User: A tryptophan sits in a loop at the binding site of this SPOR domain-containing protein from Streptomyces. How does the nanobody meet it and the surface around it?

Target sequence: MSTLTAQMSSDGGPWRLYVVLYGESEWPTARFASGPVPTGADRREALAALGYEVVPGAEWAWIEDSQKPDDDSTPVVLIAAVDVREQEEVTA

Starting nanobody: QWQLVESGGGLVQAGGSLRLSCTASGFRVSKKAMAWYRQTAGNEREWVAFIDILGRLPYAKSVKGRFTISRDNAKNTVYLQMNSLKPEDTAVYYCATDGWDPDTDIGRLYWGQGTPVTVSS

Folding the sequences together gives this model.
């Protein structure tokens, strides 16, 4: 199984989560309602719906930035990322 | 309004080097996955290099060890340093980032206009 990166971010609107697929031009995407940061359970559920799971032992990394690169008086932008892998398919 | 502008392409002899630049407007390169792709006439676009927000720098097998992706957050610019160039590296090179379509809310790559690179033997 290969390890991939899932990214989650908001620009003040709804949180969006996608799995970064090297070599593809469209990526599996989920969104959450505007408001609080999605819980760990919300993120796992969204990833599972996309066919992915957080790699065991991996932790979400959080990156803070300013909306304007050189102006720290502008709104905070939060980005989160974590190692994920494709879920093992169960054959019936 | 997002914009990606590639530059630095041109004609170079095999074994030479070029440095491509991609300057972004409307978003910070530090908060997005950024990539370089290339395309030859009549073919599908080929992934070349990627830089993600976790610091991973995956490269296509054909360029690993010869190309280096990097970024300068202060200039809001992503670079592709291409060394030991080969004729098969001839292509139009595109800078790309993860984007969204506000109408459909689908994650997809947002592309620049491309910068042509020709490697002669």
């Amino acid at each position: 199984m290969s390890t991939l990166t899932a990214q989650m971010s908001s620009d003040g609107g709804p949180w969006r989560l996608y799995v970064v697929l090297y070599g593809e031009s469209e990526w599996p995407t989920a969104r959450f309602a505007s408001g609080p940061v999605p819980t760990g359970a919300d993120r796992r559920e969204a990833l599972a719906a996309l066919g992915y799971e957080v790699v065991p032992g991996a932790e979400w990394a959080w990156i803070e930035d300013s909306q304007k690169p050189d102006d720290d008086s502008t709104p905070v932008v939060l980005i989160a990322a974590v190692d994920v892998r494709e879920q093992e398919e169960v054959t019936a | 309004q997002w914009q990606l502008v590639e530059s630095g392409g041109g004609l170079v002899q095999a074994g030479g080097s070029l440095r491509l630049s991609c300057t972004a407007s409307g978003f910070r390169v530090s908060k997005k996955a950024m990539a370089w792709y290339r395309q030859t006439a009549g073919n599908e676009r080929e992934w070349v290099a990627f830089i993600d927000i976790l610091g991973r720098l995956p490269y296509a097998k054909s360029v690993k060890g010869r190309f280096t992706i990097s970024r300068d957050n202060a200039k809001n610019t992503v670079y592709l340093q291409m060394n030991s160039l080969k004729p098969e590296d001839t292509a139009v090179y595109y800078c790309a980032t993860d984007g969204w379509d506000p109408d459909t809310d689908i994650g997809r790559l947002y592309w620049g206009q491309g910068t042509p690179v020709t490697v002669s033997s």

Expert: The structures, and every verdict on whether a mutation helps, hurts or leaves binding alone, are computed rather than measured. Numbering runs sequentially along each chain, with no antibody scheme.

That tryptophan is target W27, in a loop that also carries Y22, S25 and E26. Binder F50 in CDR2 touches it, as do D98 and L109 in CDR3. CDR2 also lies across the target's strands, CDR1 reaches target D65, and the binder's framework residues Y37 and W47 meet the loop around target G23.

User: Does L54→R in CDR2 make a better or a worse binder?

Expert: Neither; it is predicted to stay comparable. Leucine rests against target A81 and V82. Arginine keeps A81, trades V82 for T5 and forms a salt bridge with target D83. Elsewhere, binder K31 gains a salt bridge and G107 loses a hydrogen bond. The starting design remains the parent sequence, the best so far, on which the next mutation is made.

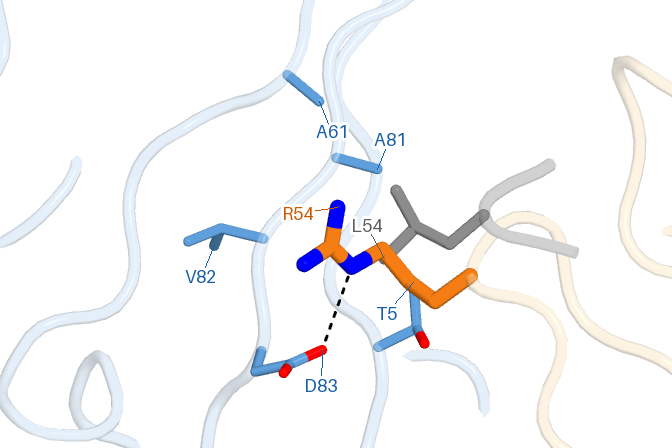
L54→R near target T5, A61, A81, V82 and D83, with the old side chain gray, the new one orange and target residues blue. Dashes in these pictures mark polar contacts in a single prediction; a bond that most other predictions lack is treated as absent in the text.

User: Is D98→L in CDR3 a favorable change?

Expert: It is computed to be neutral. Aspartate hydrogen-bonds to target Y18 and touches both Y18 and W27, while leucine keeps only W27. A nonpolar side chain may be cheaper to bury, offsetting the lost bond. D98 stays.

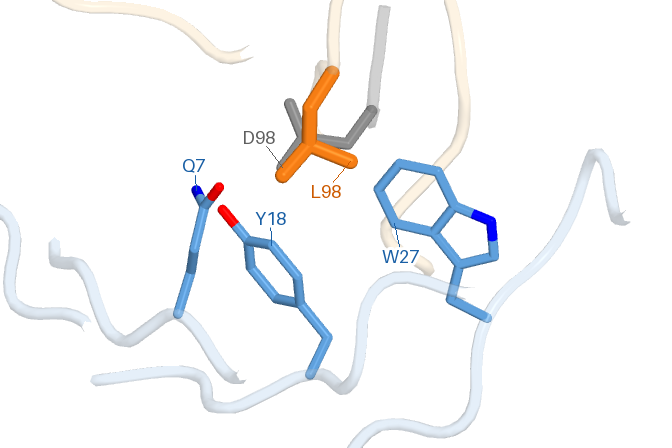
D98→L beside target Q7, Y18 and W27.

User: Is W100→M in CDR3 a downgrade from the parent sequence?

Expert: No, a lateral move in the prediction. Tryptophan lies against target R16, whereas methionine finds no lasting partner. That contact seems dispensable in this background, but the mutation is not kept.

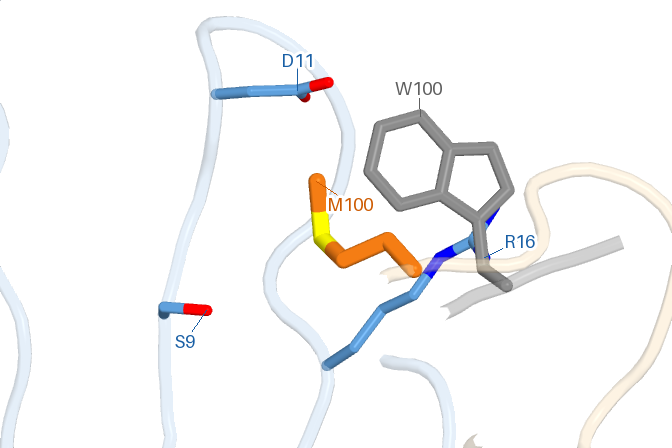
W100→M with target S9, D11 and R16.

User: Would S30→R in CDR1 bind more weakly or more strongly?

Expert: Probably neither; predicted binding is roughly equal. Serine only grazes target D65, and arginine merely brushes I63 and D65 without forming a salt bridge. S30 stays.

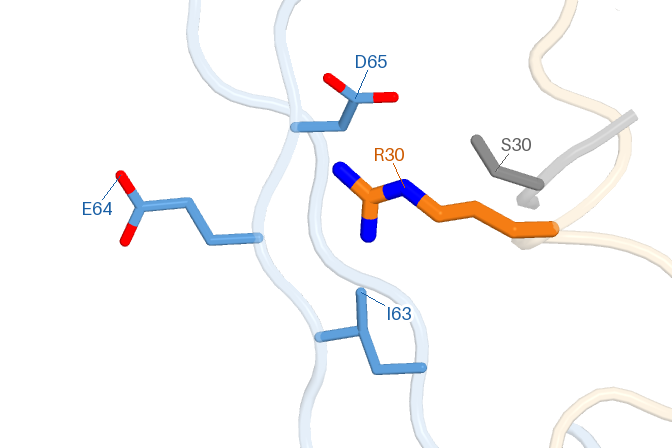
S30→R near target I63, E64 and D65.

User: Good or bad for binding: R28→S in CDR1?

Expert: Neither, as modelled. Arginine touches target D65 and P69 and pairs with the charge of D65. Serine keeps only the P69 contact. The salt bridge may be worth little because water competes for both charges. The parent sequence is unchanged.

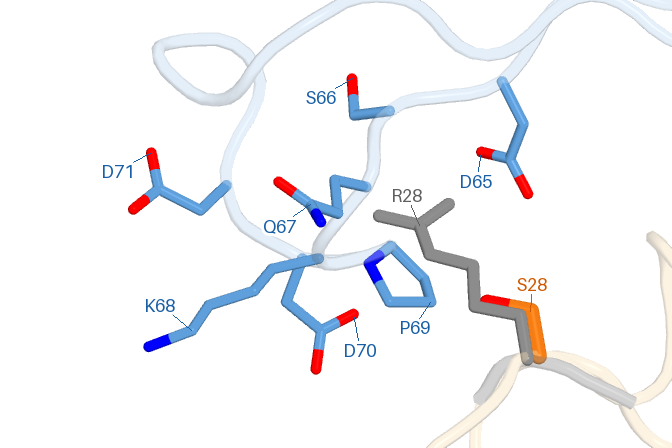
R28→S beside the target stretch from D65 to D71.

User: Does R28→Q make the binder better or worse?

Expert: It is expected to stay comparable. Glutamine likewise gives up target D65 and holds on to P69, which again suggests that a positive charge is optional here. R28 is retained.

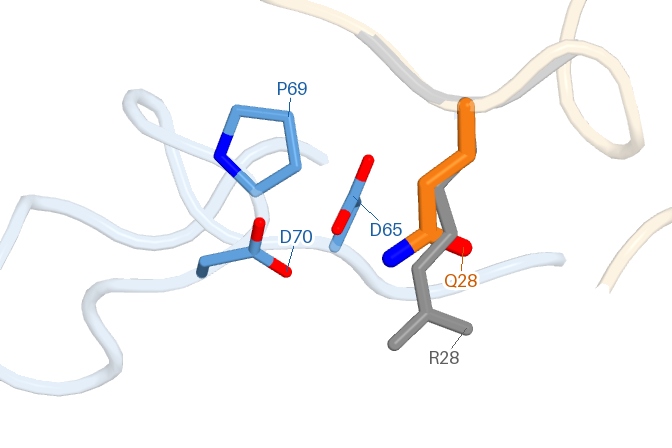
R28→Q near target D65, P69 and D70, with the old binder laid onto the new pose.

User: Is K31→S in CDR1 favorable?

Expert: The prediction is neutral. Lysine and serine both touch target I79, so the long charged side chain appears to add little. The mutation is set aside.

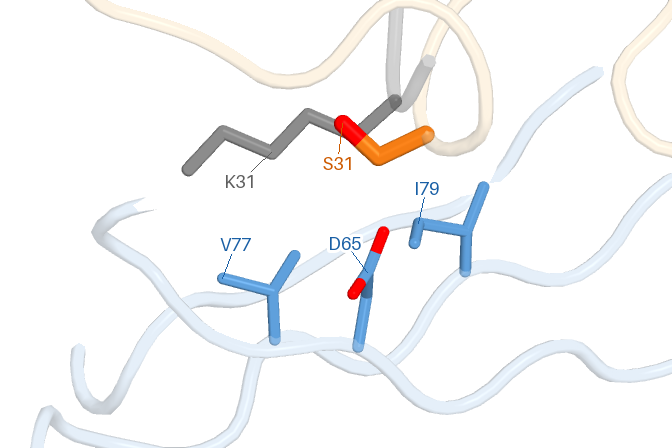
K31→S with target D65, V77 and I79.

User: Should D52→K in CDR2 count as a downgrade?

Expert: Yes, a predicted downgrade. Aspartate hydrogen-bonds to target T5. The lysine variant cannot be placed reliably on the target, so its contacts offer no explanation. A long, positive side chain may fit poorly here, but that is conjecture. The parent sequence stands.

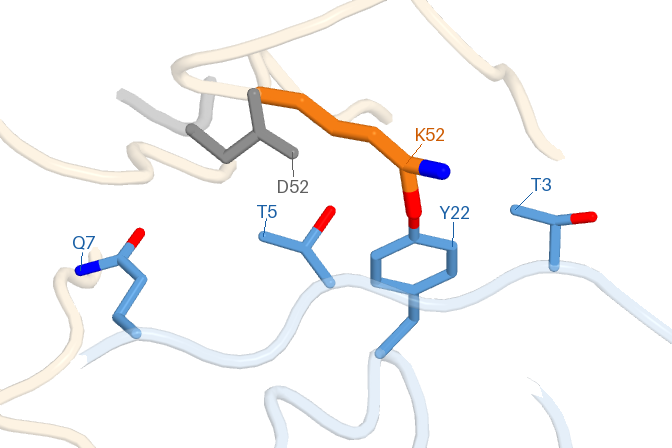
D52→K near target T3, T5, Q7 and Y22.

User: Would T104→K in CDR3 weaken or strengthen binding?

Expert: Strengthen it, by a large predicted margin. Threonine has no stable contact, while lysine reaches target E26 and forms a salt bridge. Binder Y37 also gains a hydrogen bond to the backbone of target Y22, as contacts with target G23, D65 and I79 slip away. Placing a positive charge by the acidic loop plausibly drives the gain. This variant becomes the parent sequence.

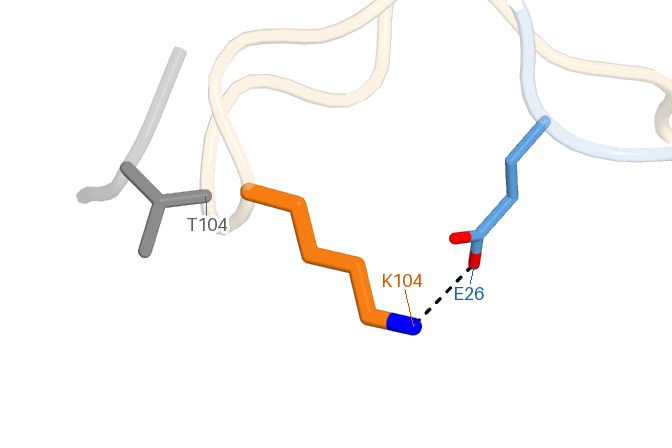
T104→K beside target E26.

User: Good or bad: G99→I in CDR3?

Expert: Neither, by the computation. Glycine and isoleucine both just skim target Y18, so the added bulk finds nothing new to hold. G99 stays.

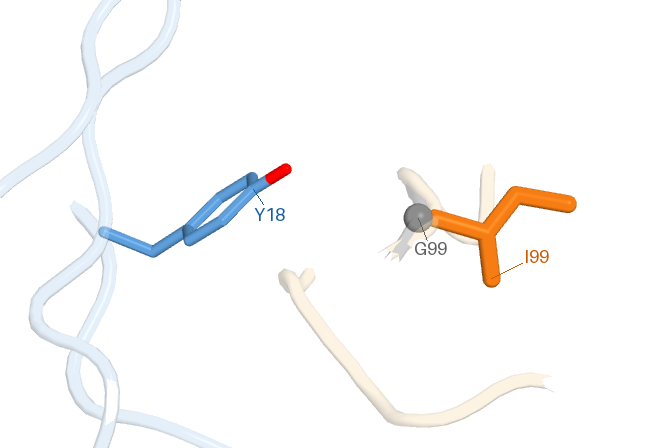
G99→I beside target Y18.

User: Does L109→I in CDR3 give a better or a worse binder?

Expert: A far worse one, in the prediction. Leucine nestles against target S25 and W27, and its backbone hydrogen-bonds to that of S25. Isoleucine keeps only W27. Binder R108 also loses target E26, and binder R28 loses a salt bridge to target D70. Isoleucine branches right next to the backbone, which may disturb the pairing of the main chains. The mutation is dropped.

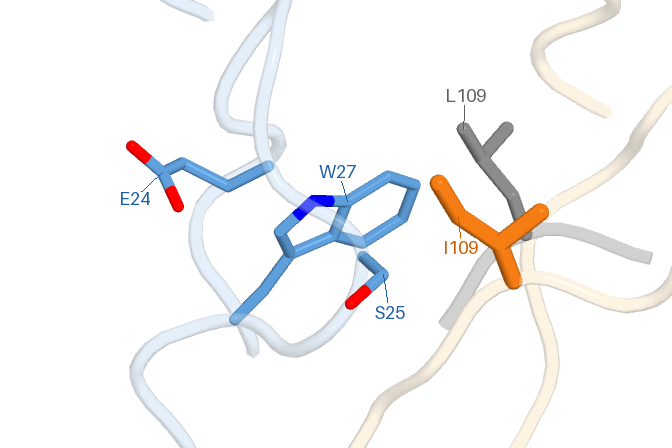
L109→I with target E24, S25 and W27.

User: Is R108→L, next door, a favorable change?

Expert: No, it is computed to be unfavorable. Both side chains lie against target E26, so the contacts alone do not explain it. Arginine's charge may complement the acidic loop even without a salt bridge. R108 stays.

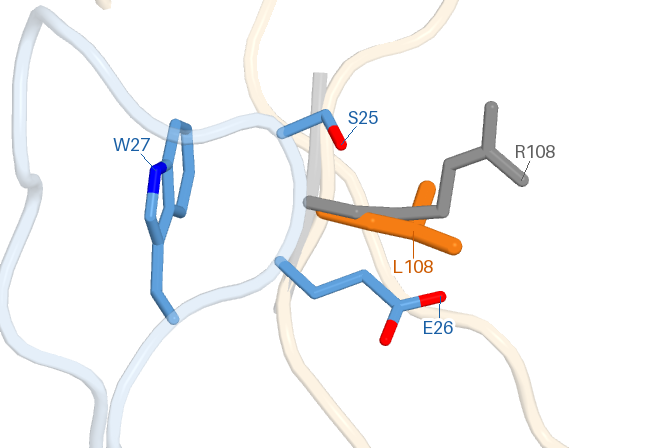
R108→L near target S25, E26 and W27.

User: Is W100→D a downgrade from the parent sequence?

Expert: Yes, and the predicted loss is large. In this parent sequence, tryptophan spreads over target R16, Y18 and T29. Aspartate forms a salt bridge with R16 but comes close to the like charge of target D11, and binder Y37 and D98 each lose a hydrogen bond. Since methionine was tolerated in an earlier round, the trouble is probably the negative charge or the loss of nonpolar bulk, more than the missing ring. W100 stays.

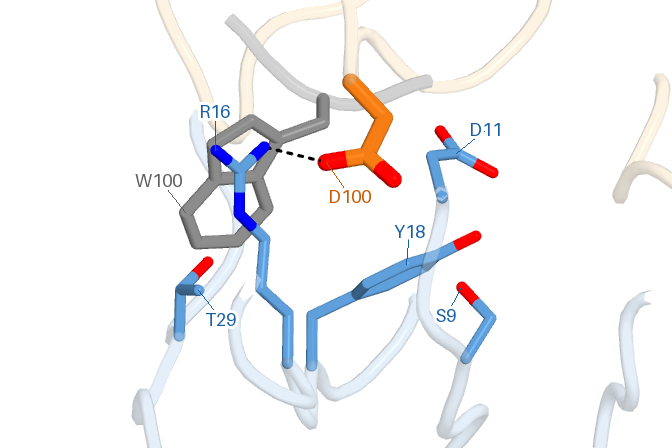
W100→D among target S9, D11, R16, Y18 and T29.

User: Would P58→L in CDR2 bind more weakly or more strongly?

Expert: More weakly, as modelled. Proline and leucine both touch target Y22, leaving no obvious cause in the contacts. Proline's rigid ring may help hold the local backbone in shape. P58 is kept.

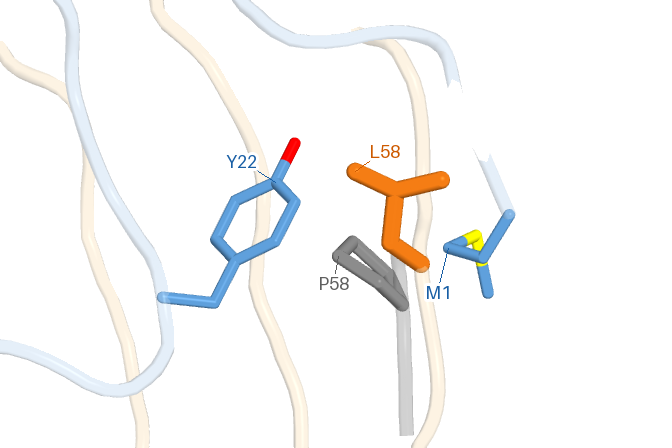
P58→L with target M1 and Y22.

User: Good or bad for binding: F50→W in CDR2?

Expert: Good, the prediction says. In the current parent sequence, phenylalanine touches target V20 and Y22 but no longer W27. Tryptophan reaches W27 as well, so its broader ring probably covers this hydrophobic patch more fully. W50 joins K104 in the parent sequence.

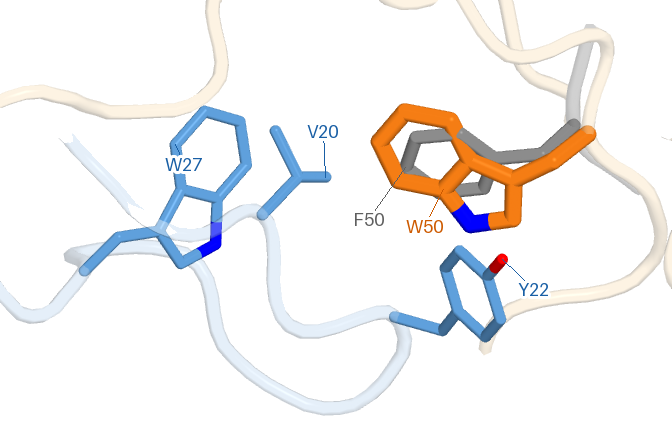
F50→W beside target V20, Y22 and W27.

User: Does D105→G in CDR3 make the binder better or worse?

Expert: Neither; computed binding is comparable. Aspartate leans on target R31 and forms a salt bridge with it. Glycine instead hydrogen-bonds to R31 through its backbone, and binder W100 picks up contact with the same arginine, which may compensate. D105 stays.

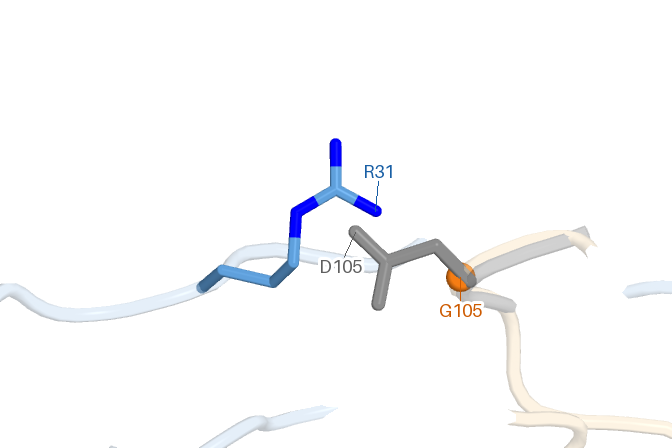
D105→G beside target R31.

User: Is D52→T a favorable change?

Expert: Yes, it is predicted to be favorable. Aspartate's hydrogen bond to target T5 disappears, and threonine sits only lightly against T5 and Y22. Binder R56 also loses its hydrogen bond to T5 but settles against target D83. These contacts do not clearly explain a gain. Given that lysine fared worse, the position may prefer a small, uncharged side chain. T52 enters the parent sequence.

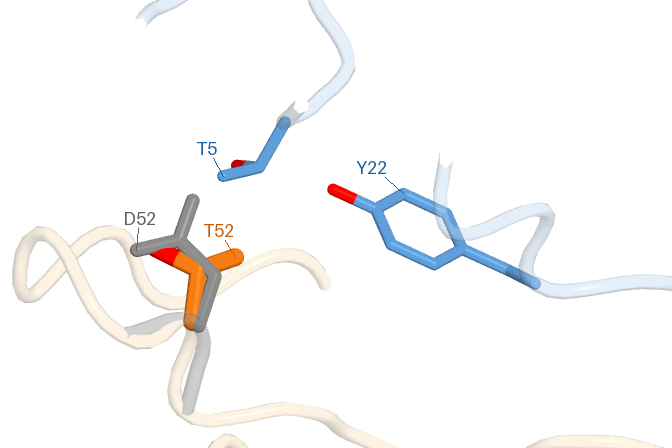
D52→T near target T5 and Y22.

User: Should L109→Y count as a downgrade?

Expert: Yes, a modelled downgrade. Tyrosine preserves leucine's backbone bond to target S25 and its contacts with S25 and W27, and even adds E24, so lost contacts are not the cause. Together with the isoleucine round, this suggests a spot that suits leucine's particular shape. L109 stays.

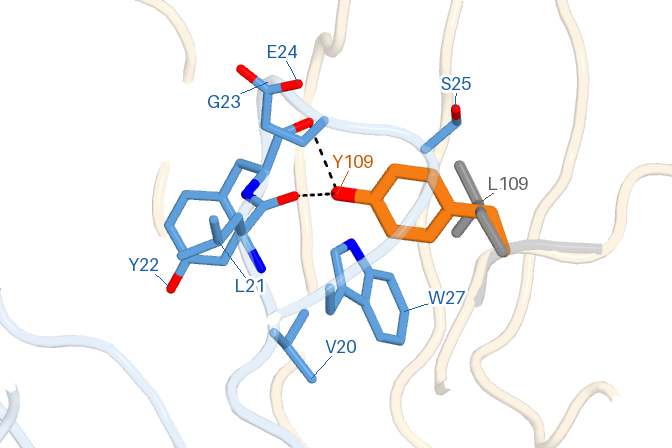
L109→Y with target V20 through S25 and W27.

User: Which design comes out best, and what does this target want from a binder?

Expert: The best design carries T104→K, F50→W and D52→T, and it is predicted to bind far better than the start, with a confidently modelled interface.

Final sequence: QWQLVESGGGLVQAGGSLRLSCTASGFRVSKKAMAWYRQTAGNEREWVAWITILGRLPYAKSVKGRFTISRDNAKNTVYLQMNSLKPEDTAVYYCATDGWDPDKDIGRLYWGQGTPVTVSS

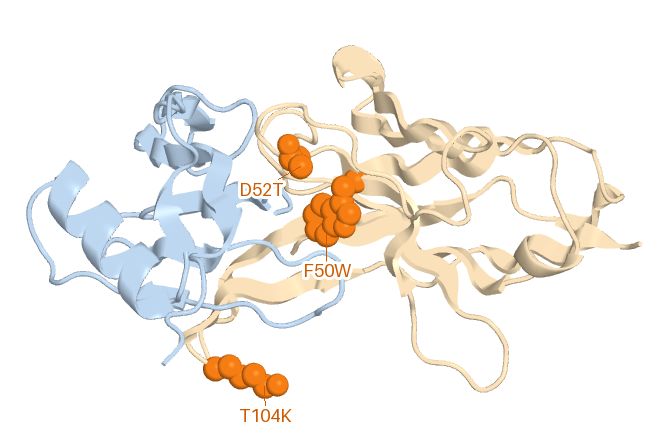
The whole final complex, with the target pale blue, the binder pale orange and the side chains that differ from the start as orange spheres.

The predictions favor a CDR3 that pairs backbone to backbone with the target loop, binder G107 with target W27 and binder L109 with target S25. They favor leucine at binder position 109 and positive side chains at 104 and 108, facing target E26. Binder position 100 suits a large nonpolar residue near target R16.

In CDR2, they favor tryptophan at 50 over target V20, Y22 and W27, a small neutral residue such as threonine at 52, and proline at 58 against target Y22. Binder Y37, W47, I53, R56 and I106 also line the interface, but their preferences are untested. Binder positions 28, 30, 31, 54, 98, 99 and 105 accept the substitutions tried, even some that add or remove a salt bridge.

The changes to avoid in the binder, on these predictions, are lysine at 52, aspartate at 100, leucine at 58 or 108, and isoleucine or tyrosine at 109.